Designing a minibinder against the molybdopterin synthase sulfur carrier subunit

A phenylalanine on a β-strand offers its aromatic ring to the binder at this site on the molybdopterin synthase sulfur carrier subunit from Pseudomonadota. Around it lie other hydrophobic side chains, several charged ones and the target's C-terminal tail. The structures and binding effects described here may be plausible, but all are computed and none is measured.

Target sequence: MDTAVKENAQQSGITVRVRFIGDLPAITGQRTRTVNLPKGATVASLFESLTQTYGKDFSLRLFSRPGKLHHTIFIFVDGEDYNERDGLAAKLGESSEVELLMLPVICGG

Starting binder, 94 residues: DAEFSKAFLRAVASGRISPEDLRNFFLVTYGVDLPSESLLERIIRIARREKNPGKAAERIYEALKEEFRKNPEYRRADERAMNQLLQDIAAAAQ

Co-folded model of the target and the binder:
Amino acid sequence: MDTAVKENAQQSGITVRVRFIGDLPAITGQRTRTVNLPKGATVASLFESLTQTYGKDFSLRLFSRPGKLHHTIFIFVDGEDYNERDGLAAKLGESSEVELLMLPVICGG
Amino acid sequence: DAEFSKAFLRAVASGRISPEDLRNFFLVTYGVDLPSESLLERIIRIARREKNPGKAAERIYEALKEEFRKNPEYRRADERAMNQLLQDIAAAAQ
């Protein structure tokens, strides 16, 4: 019987409610989504989960390059800009509300 | 589902939204064209100075009401769109 791995890990994870605002619902097909993540999950972990759900094109629409959002994209963790924390490394364990906003752009121009 | 929201106001407060971006948001989202750059700059200034988005929304509401009062053609030309925008701003002030 191997007890070297501590059984102290909680079975529960965190529940993150994501609100898609602006042009994002047209991309995701929904205004909200609940994502279950392990304790200690970060904003980066959330985006990995969302990319698995909505496909790589979702990630490409939000990021102009790795780690750099398009200027029309905003992320708020429990009402606070994620850059006020640790950016993509910001932990979600004390916040369960994430708002993703994509401002409209003029098309065809 | 209000597009003018506390999250939108936090985005305006970030300093990454230009007057042109804001004008485009009002036009595309609400059908309200606000061509006055000075008004758009004032809205941005309110959002940046007033970090509480509810209070920022309250002050923006008052600024827009005054602008609409001074320019009665807004009331006649786009009254329903303007009323919807003002209702959403008032809701964000809650």

That phenylalanine is target F74, and binder residues A11, R16 and I17 start out against it. In the binder's first helix, A7 and R10 meet target F76 and D1 pairs with target R31. R16, in the following loop, forms a salt bridge with target D81, while the second helix lies along the target's tail at P104 and I106. Mutations are always in the binder, and each mutant is compared with its parent, the best design up to that point.

F4→L leaves the modelled interaction about the same. The phenylalanine, early in the first helix, has no steady partner, whereas leucine rests on target I21. Binder E3 gains salt bridges to target R19 and R31, and binder R10 loses its packing against target G79. These shifts bring no clear advantage, so the parent stays.

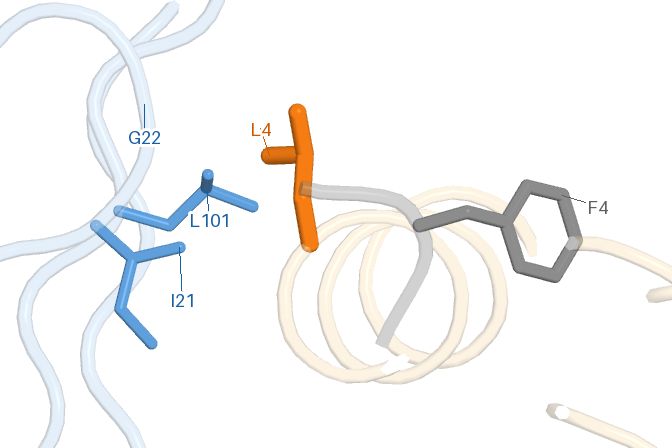
F4→L beside target I21, G22 and L101, with the old side chain gray, the new one orange and target residues blue. In every panel, a dashed line is a polar contact in that particular model; some don't hold up in repeat predictions, and the text doesn't count them.

With D1→L + A7→R, the modelled interaction gets far weaker. In the parent, D1 pairs with target R31 and A7 fits against target F76 and E99. The mutant cannot be placed reliably on the target. Losing a charge pair and crowding a long arginine into an alanine's space are both possible causes.

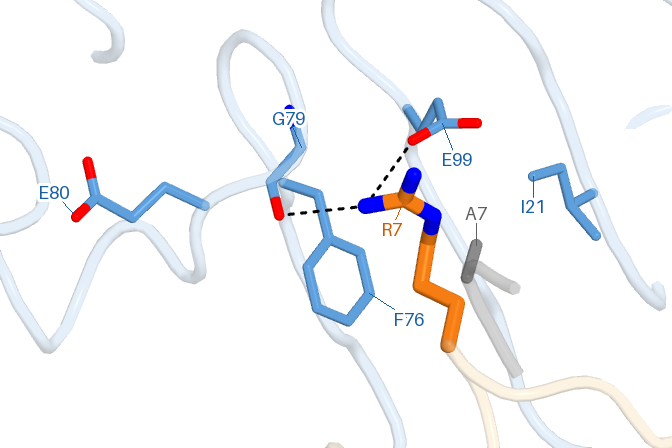
A7→R with target I21, F76 and E99 nearby.

F4→L + N24→S strengthens the modelled interaction and becomes the parent. L4 again meets target I21. In the second helix, N24 simply rests against target I106, but serine hydrogen-bonds to that residue's backbone and touches target V105. Binder D21 also gains a hydrogen bond to target H71, although binder F8 leaves target L103. Since F4→L alone makes little difference, serine probably supplies the gain, perhaps by securing the tail through its main chain.

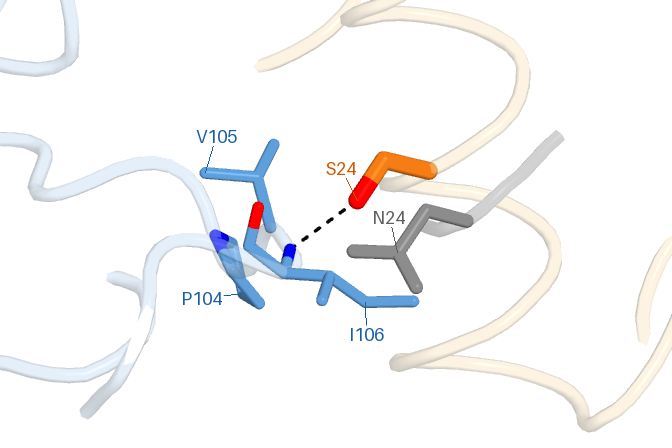
N24→S alongside target P104, V105 and I106.

E3→K + R16→Y makes the modelled interaction much weaker. The parent's E3 pairs with target R19, and its R16 pairs with target D81 while leaning on target F74. No dependable pose emerges for the mutant. Neither replacement can keep the old salt bridge, a likely explanation, though their separate effects are unknown.

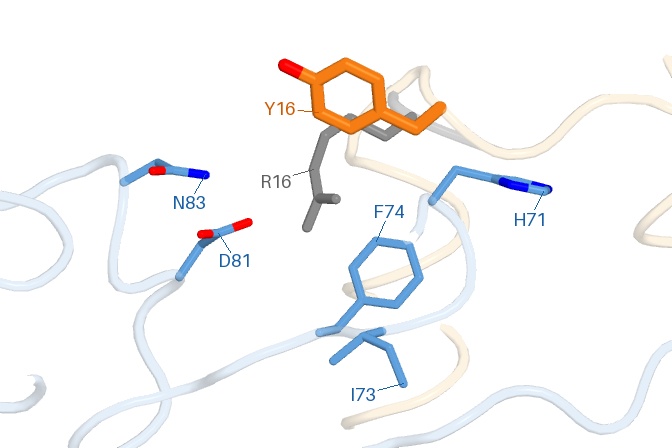
R16→Y among target H71, F74 and D81.

The modelled interaction weakens under E3→K + L4→Y. Both old residues touch target I21, and E3 also bridges to target R19, while neither new one holds a steady contact. The hydrogen bond from binder D21 to target H71 disappears too. Lysine is presumably a poor neighbour for the target's arginines, but the bulkier tyrosine may share the blame.

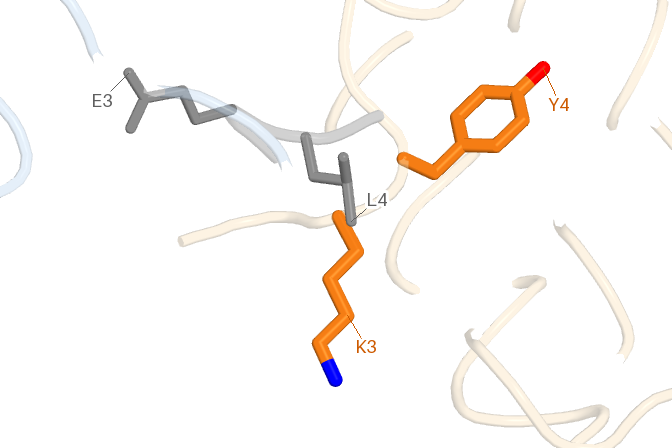
E3→K + L4→Y, with the old binder laid onto the new pose.

For R16→M + F25→L, the modelled interaction is far weaker. Methionine lacks the charge with which R16 engages target D81, and leucine replaces a second-helix ring that covers target L103 and P104. The prediction settles on no trustworthy arrangement, so damage to these two patches can only be inferred from the parent.

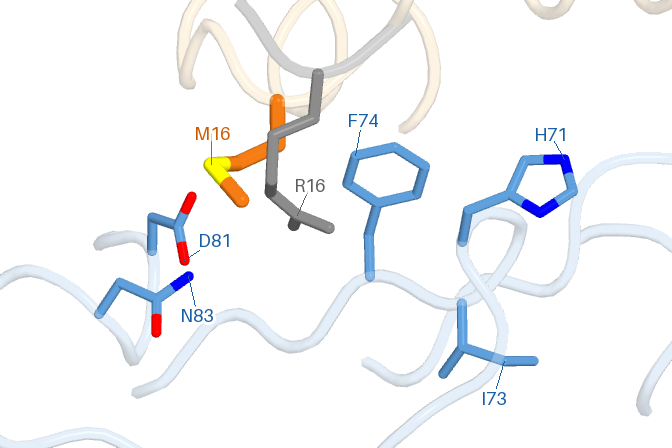
R16→M near target H71, F74 and D81.

I17→L gives a stronger modelled interaction and is carried forward. This loop position touches target F74 and L103 both before and after. Elsewhere, binder F8 regains target L103 and binder L4 leaves target I21. Leucine is the same size as isoleucine but branches farther from the backbone, so the benefit probably comes from a better-fitting shape between the two hydrophobic partners.

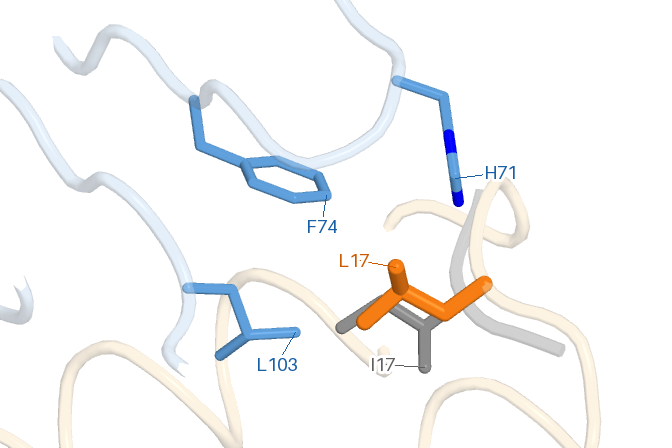
I17→L with target H71, F74 and L103.

L4→F + S24→W weakens the modelled interaction greatly. L4, which now sits on target P104, gives way to a ring that reaches target I21, G22, L101 and L103. Tryptophan lies against target I106 but lacks serine's backbone hydrogen bond, and both it and binder V28 are out of contact with target V105. Phenylalanine and leucine perform alike at position 4 in the starting design, which points to the loosened hold on the tail as the likelier cause.

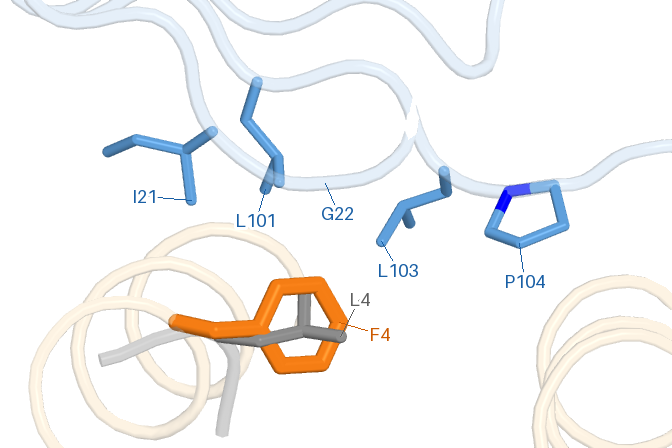
L4→F amid target I21, G22, L101, L103 and P104.

A far weaker modelled interaction follows from E3→V + A11→W. Valine cannot form the salt bridges that E3 makes with target R19 and R31, and tryptophan puts the largest side chain where a methyl group meets target F74. Lost charge pairing and crowding are both reasonable guesses, but there is no reliable pose to check them against.

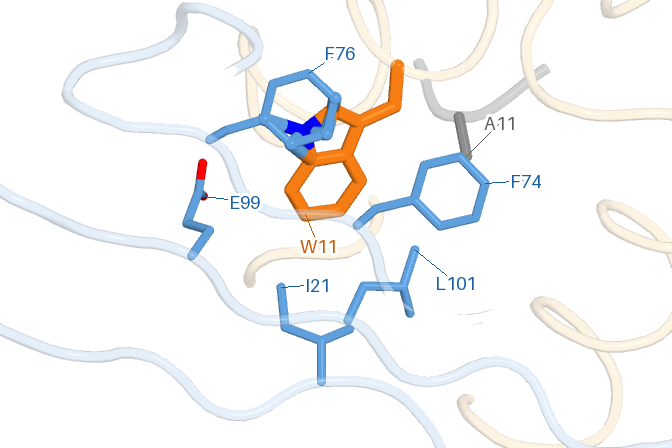
A11→W facing target F74, F76 and L101.

With A7→E + L27→M, the modelled interaction gets weaker. A7 nestles against target I21 and L101. Glutamate keeps only I21 and brings its negative charge close to target E99, where repulsion is likely. In the second helix, methionine only grazes target I106, which L27 packs against. Either change could account for the decline.

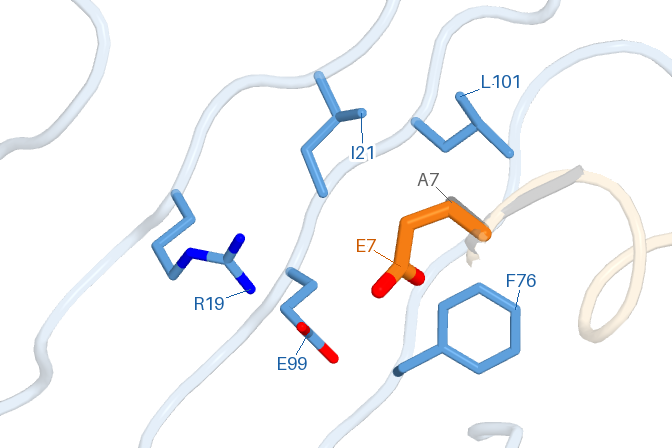
A7→E near target R19, I21, E99 and L101.

L4→Y + R10→S leaves the modelled interaction much weaker. Position 4 trades target P104 for G22 and L101. Serine still touches target F76 but cannot reproduce the salt bridge from R10 to target E99. Farther away, binder S24 loses its hydrogen bond to target I106, and both S24 and V28 part from target V105. The cost may therefore include a disturbance of the second helix by changes in the first.

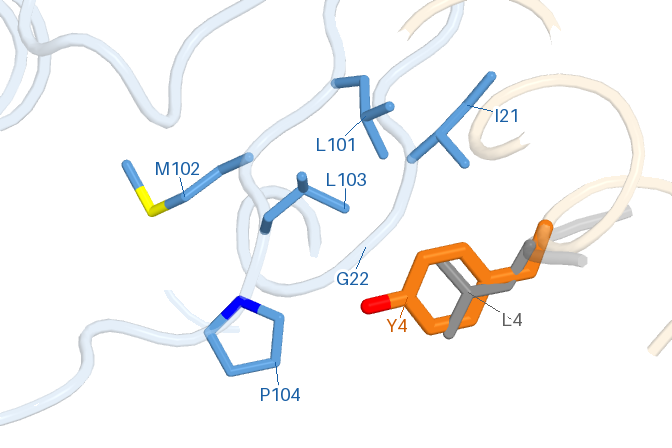
L4→Y beside target G22, L101 and P104.

The modelled interaction is essentially unchanged by N83→Q. This position is in the binder's fifth helix, where neither amide side chain makes lasting contact with the target. The mutation is not kept.

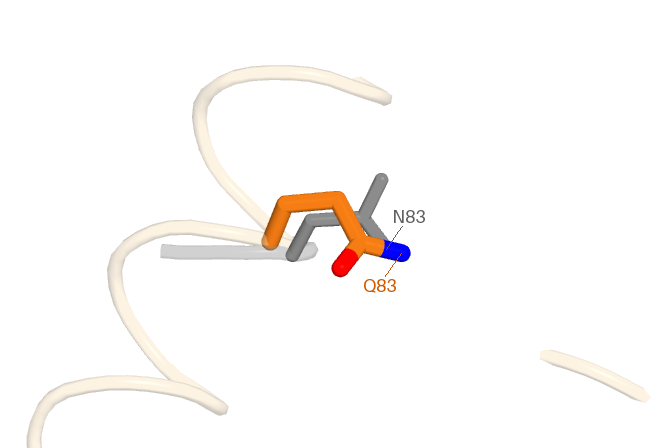
N83→Q in the binder, with no target residue close enough to draw.

L17→V + F25→L makes the modelled interaction far weaker. The shorter valine keeps target F74 but no longer reaches target L103. Leucine at 25 retains target L103 and P104 and adds L101, yet the binder as a whole shifts. Its E3 gives up target R19 to binder D1 and ends up near the like-charged target E99. Shrinking two hydrophobic side chains together seems to unseat the binder.

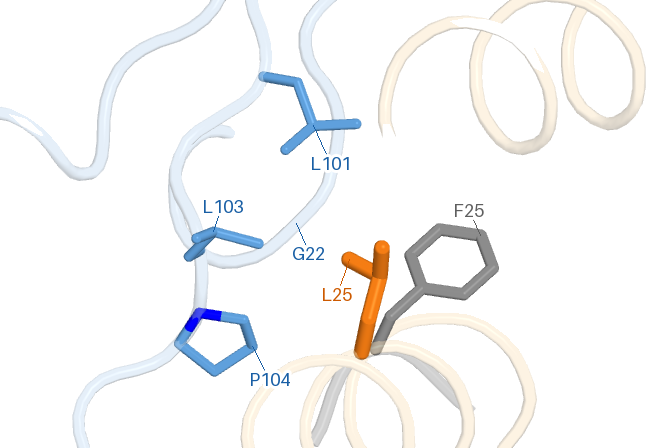
F25→L with target L101, L103 and P104, the old binder laid onto the new pose.

Under A7→V + R16→F, the modelled interaction weakens sharply. Valine adds a branch where A7 meets target I21 and L101, and phenylalanine removes the positive charge opposite target D81. No credible placement is found, as with the earlier R16 replacements. That pattern suggests arginine matters here, although each of those mutants carries a second mutation.

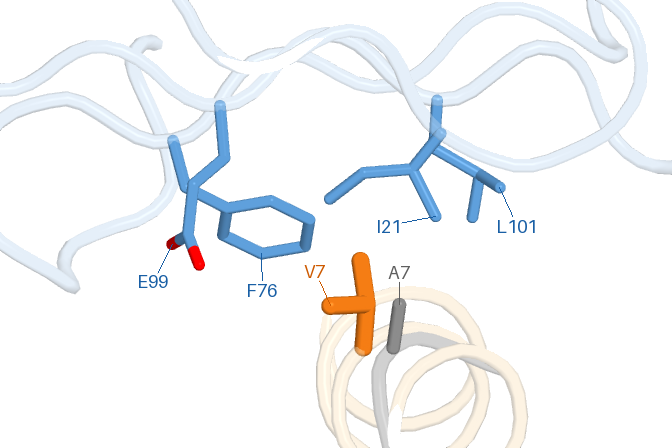
A7→V opposite target I21, F76, E99 and L101.

A7→L + S14→D yields a much weaker modelled interaction. Leucine touches target I21 and F76 in place of alanine's I21 and L101. S14, late in the first helix, only brushes target F74 and D81. Aspartate packs against F74 but sets a negative charge beside D81, and the salt bridge from binder R16 to that residue breaks. Repulsion is a likely contributor, possibly along with the bulk at position 7.

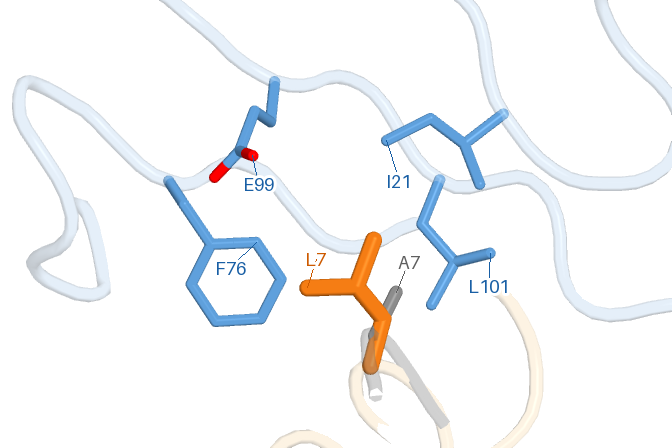
A7→L with target I21, F76, E99 and L101.

With S14→T + V28→A, the modelled interaction gets stronger, and this mutant becomes the parent. Threonine turns serine's glancing approach into packing against target F74 and D81, adding a methyl group without a charge. Alanine at 28 keeps all of valine's partners, target P104, V105 and I106. The fuller contact at 14 is the visible difference, but an easier fit against the tail could also help.

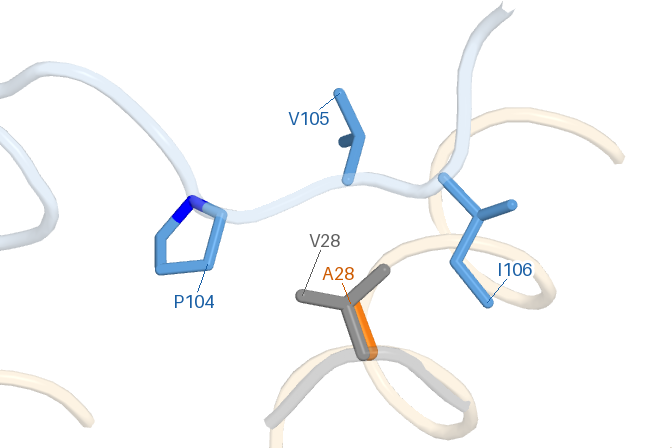
V28→A alongside target P104, V105 and I106.

A11→I + A28→E greatly weakens the modelled interaction. Isoleucine keeps target F74 and adds L101, but binder A7 loses target I21 and L101, and binder F8 loses target L103, as though the larger side chain props the helix away. Glutamate at 28 holds only target V105 out of alanine's hydrophobic partners, and its charge probably suits that stretch poorly.

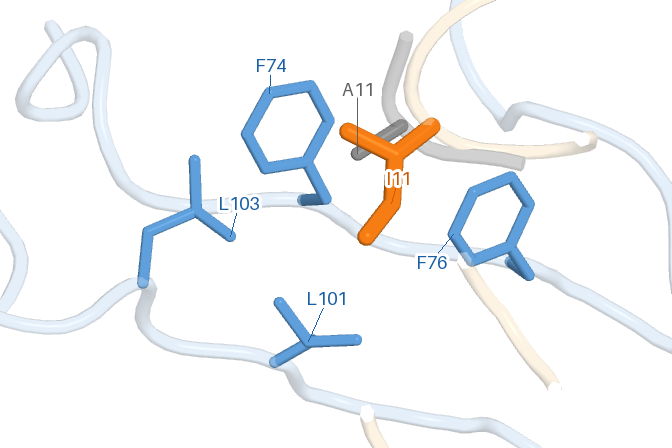
A11→I among target F74, F76, L101 and L103.

S5→A makes no appreciable difference to the modelled interaction. Although position 5 is in the first helix, neither serine nor alanine engages the target steadily, and the parent is retained.

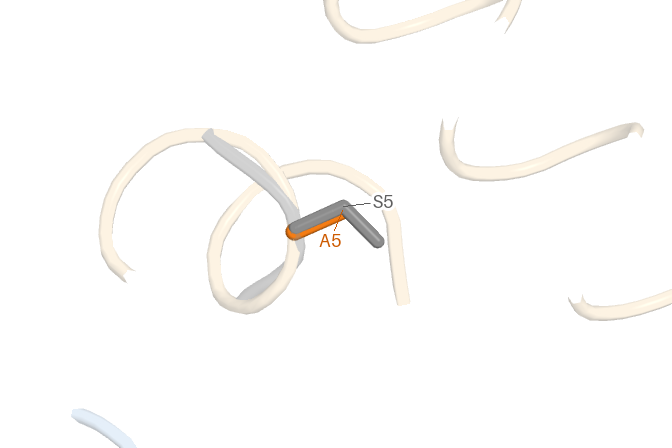
S5→A in the binder, with no target residue near enough to show.

The best design overall carries F4→L + S14→T + I17→L + N24→S + V28→A. Its modelled interaction is far stronger than the starting binder's, and its interface is predicted with confidence.

Final sequence: DAELSKAFLRAVATGRLSPEDLRSFFLATYGVDLPSESLLERIIRIARREKNPGKAAERIYEALKEEFRKNPEYRRADERAMNQLLQDIAAAAQ

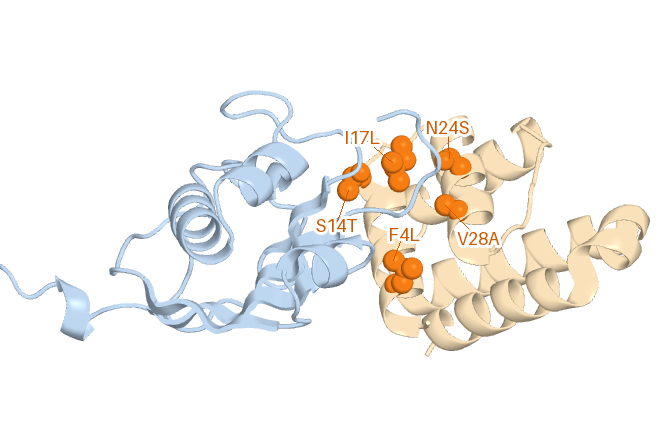
The whole final complex, with the target pale blue, the binder pale orange and side chains that differ from the start as orange spheres.

The predictions favor a binder that covers target F74 and L103 with closely fitted side chains. Leucine at binder position 17 touches both and has the clearest support, since it helps as a lone mutation. Binder A11, T14 and R16 complete the surround of F74, while binder F8 and F25 meet L103. Along the target's tail, the preference is for serine at 24 to hydrogen-bond with the I106 backbone, with nonpolar binder residues L4, F25, L27 and A28 covering P104 to I106.

Around this patch, the predictions favor complementary polar groups: binder E3 for target R19 and R31, binder R10 for target E99, and binder D21 for target H71. Arginine at 16 also appears worth keeping, although its salt bridge to target D81 is not among the final contacts. The things to avoid are inferred from paired mutations and so are less certain. They are side chains larger than alanine at 7 and 11, negative charges beside target E99 or D81, loss of the acid at 3, smaller side chains at 17 and 25 together, and a bulky residue at 24 or a charged one at 28.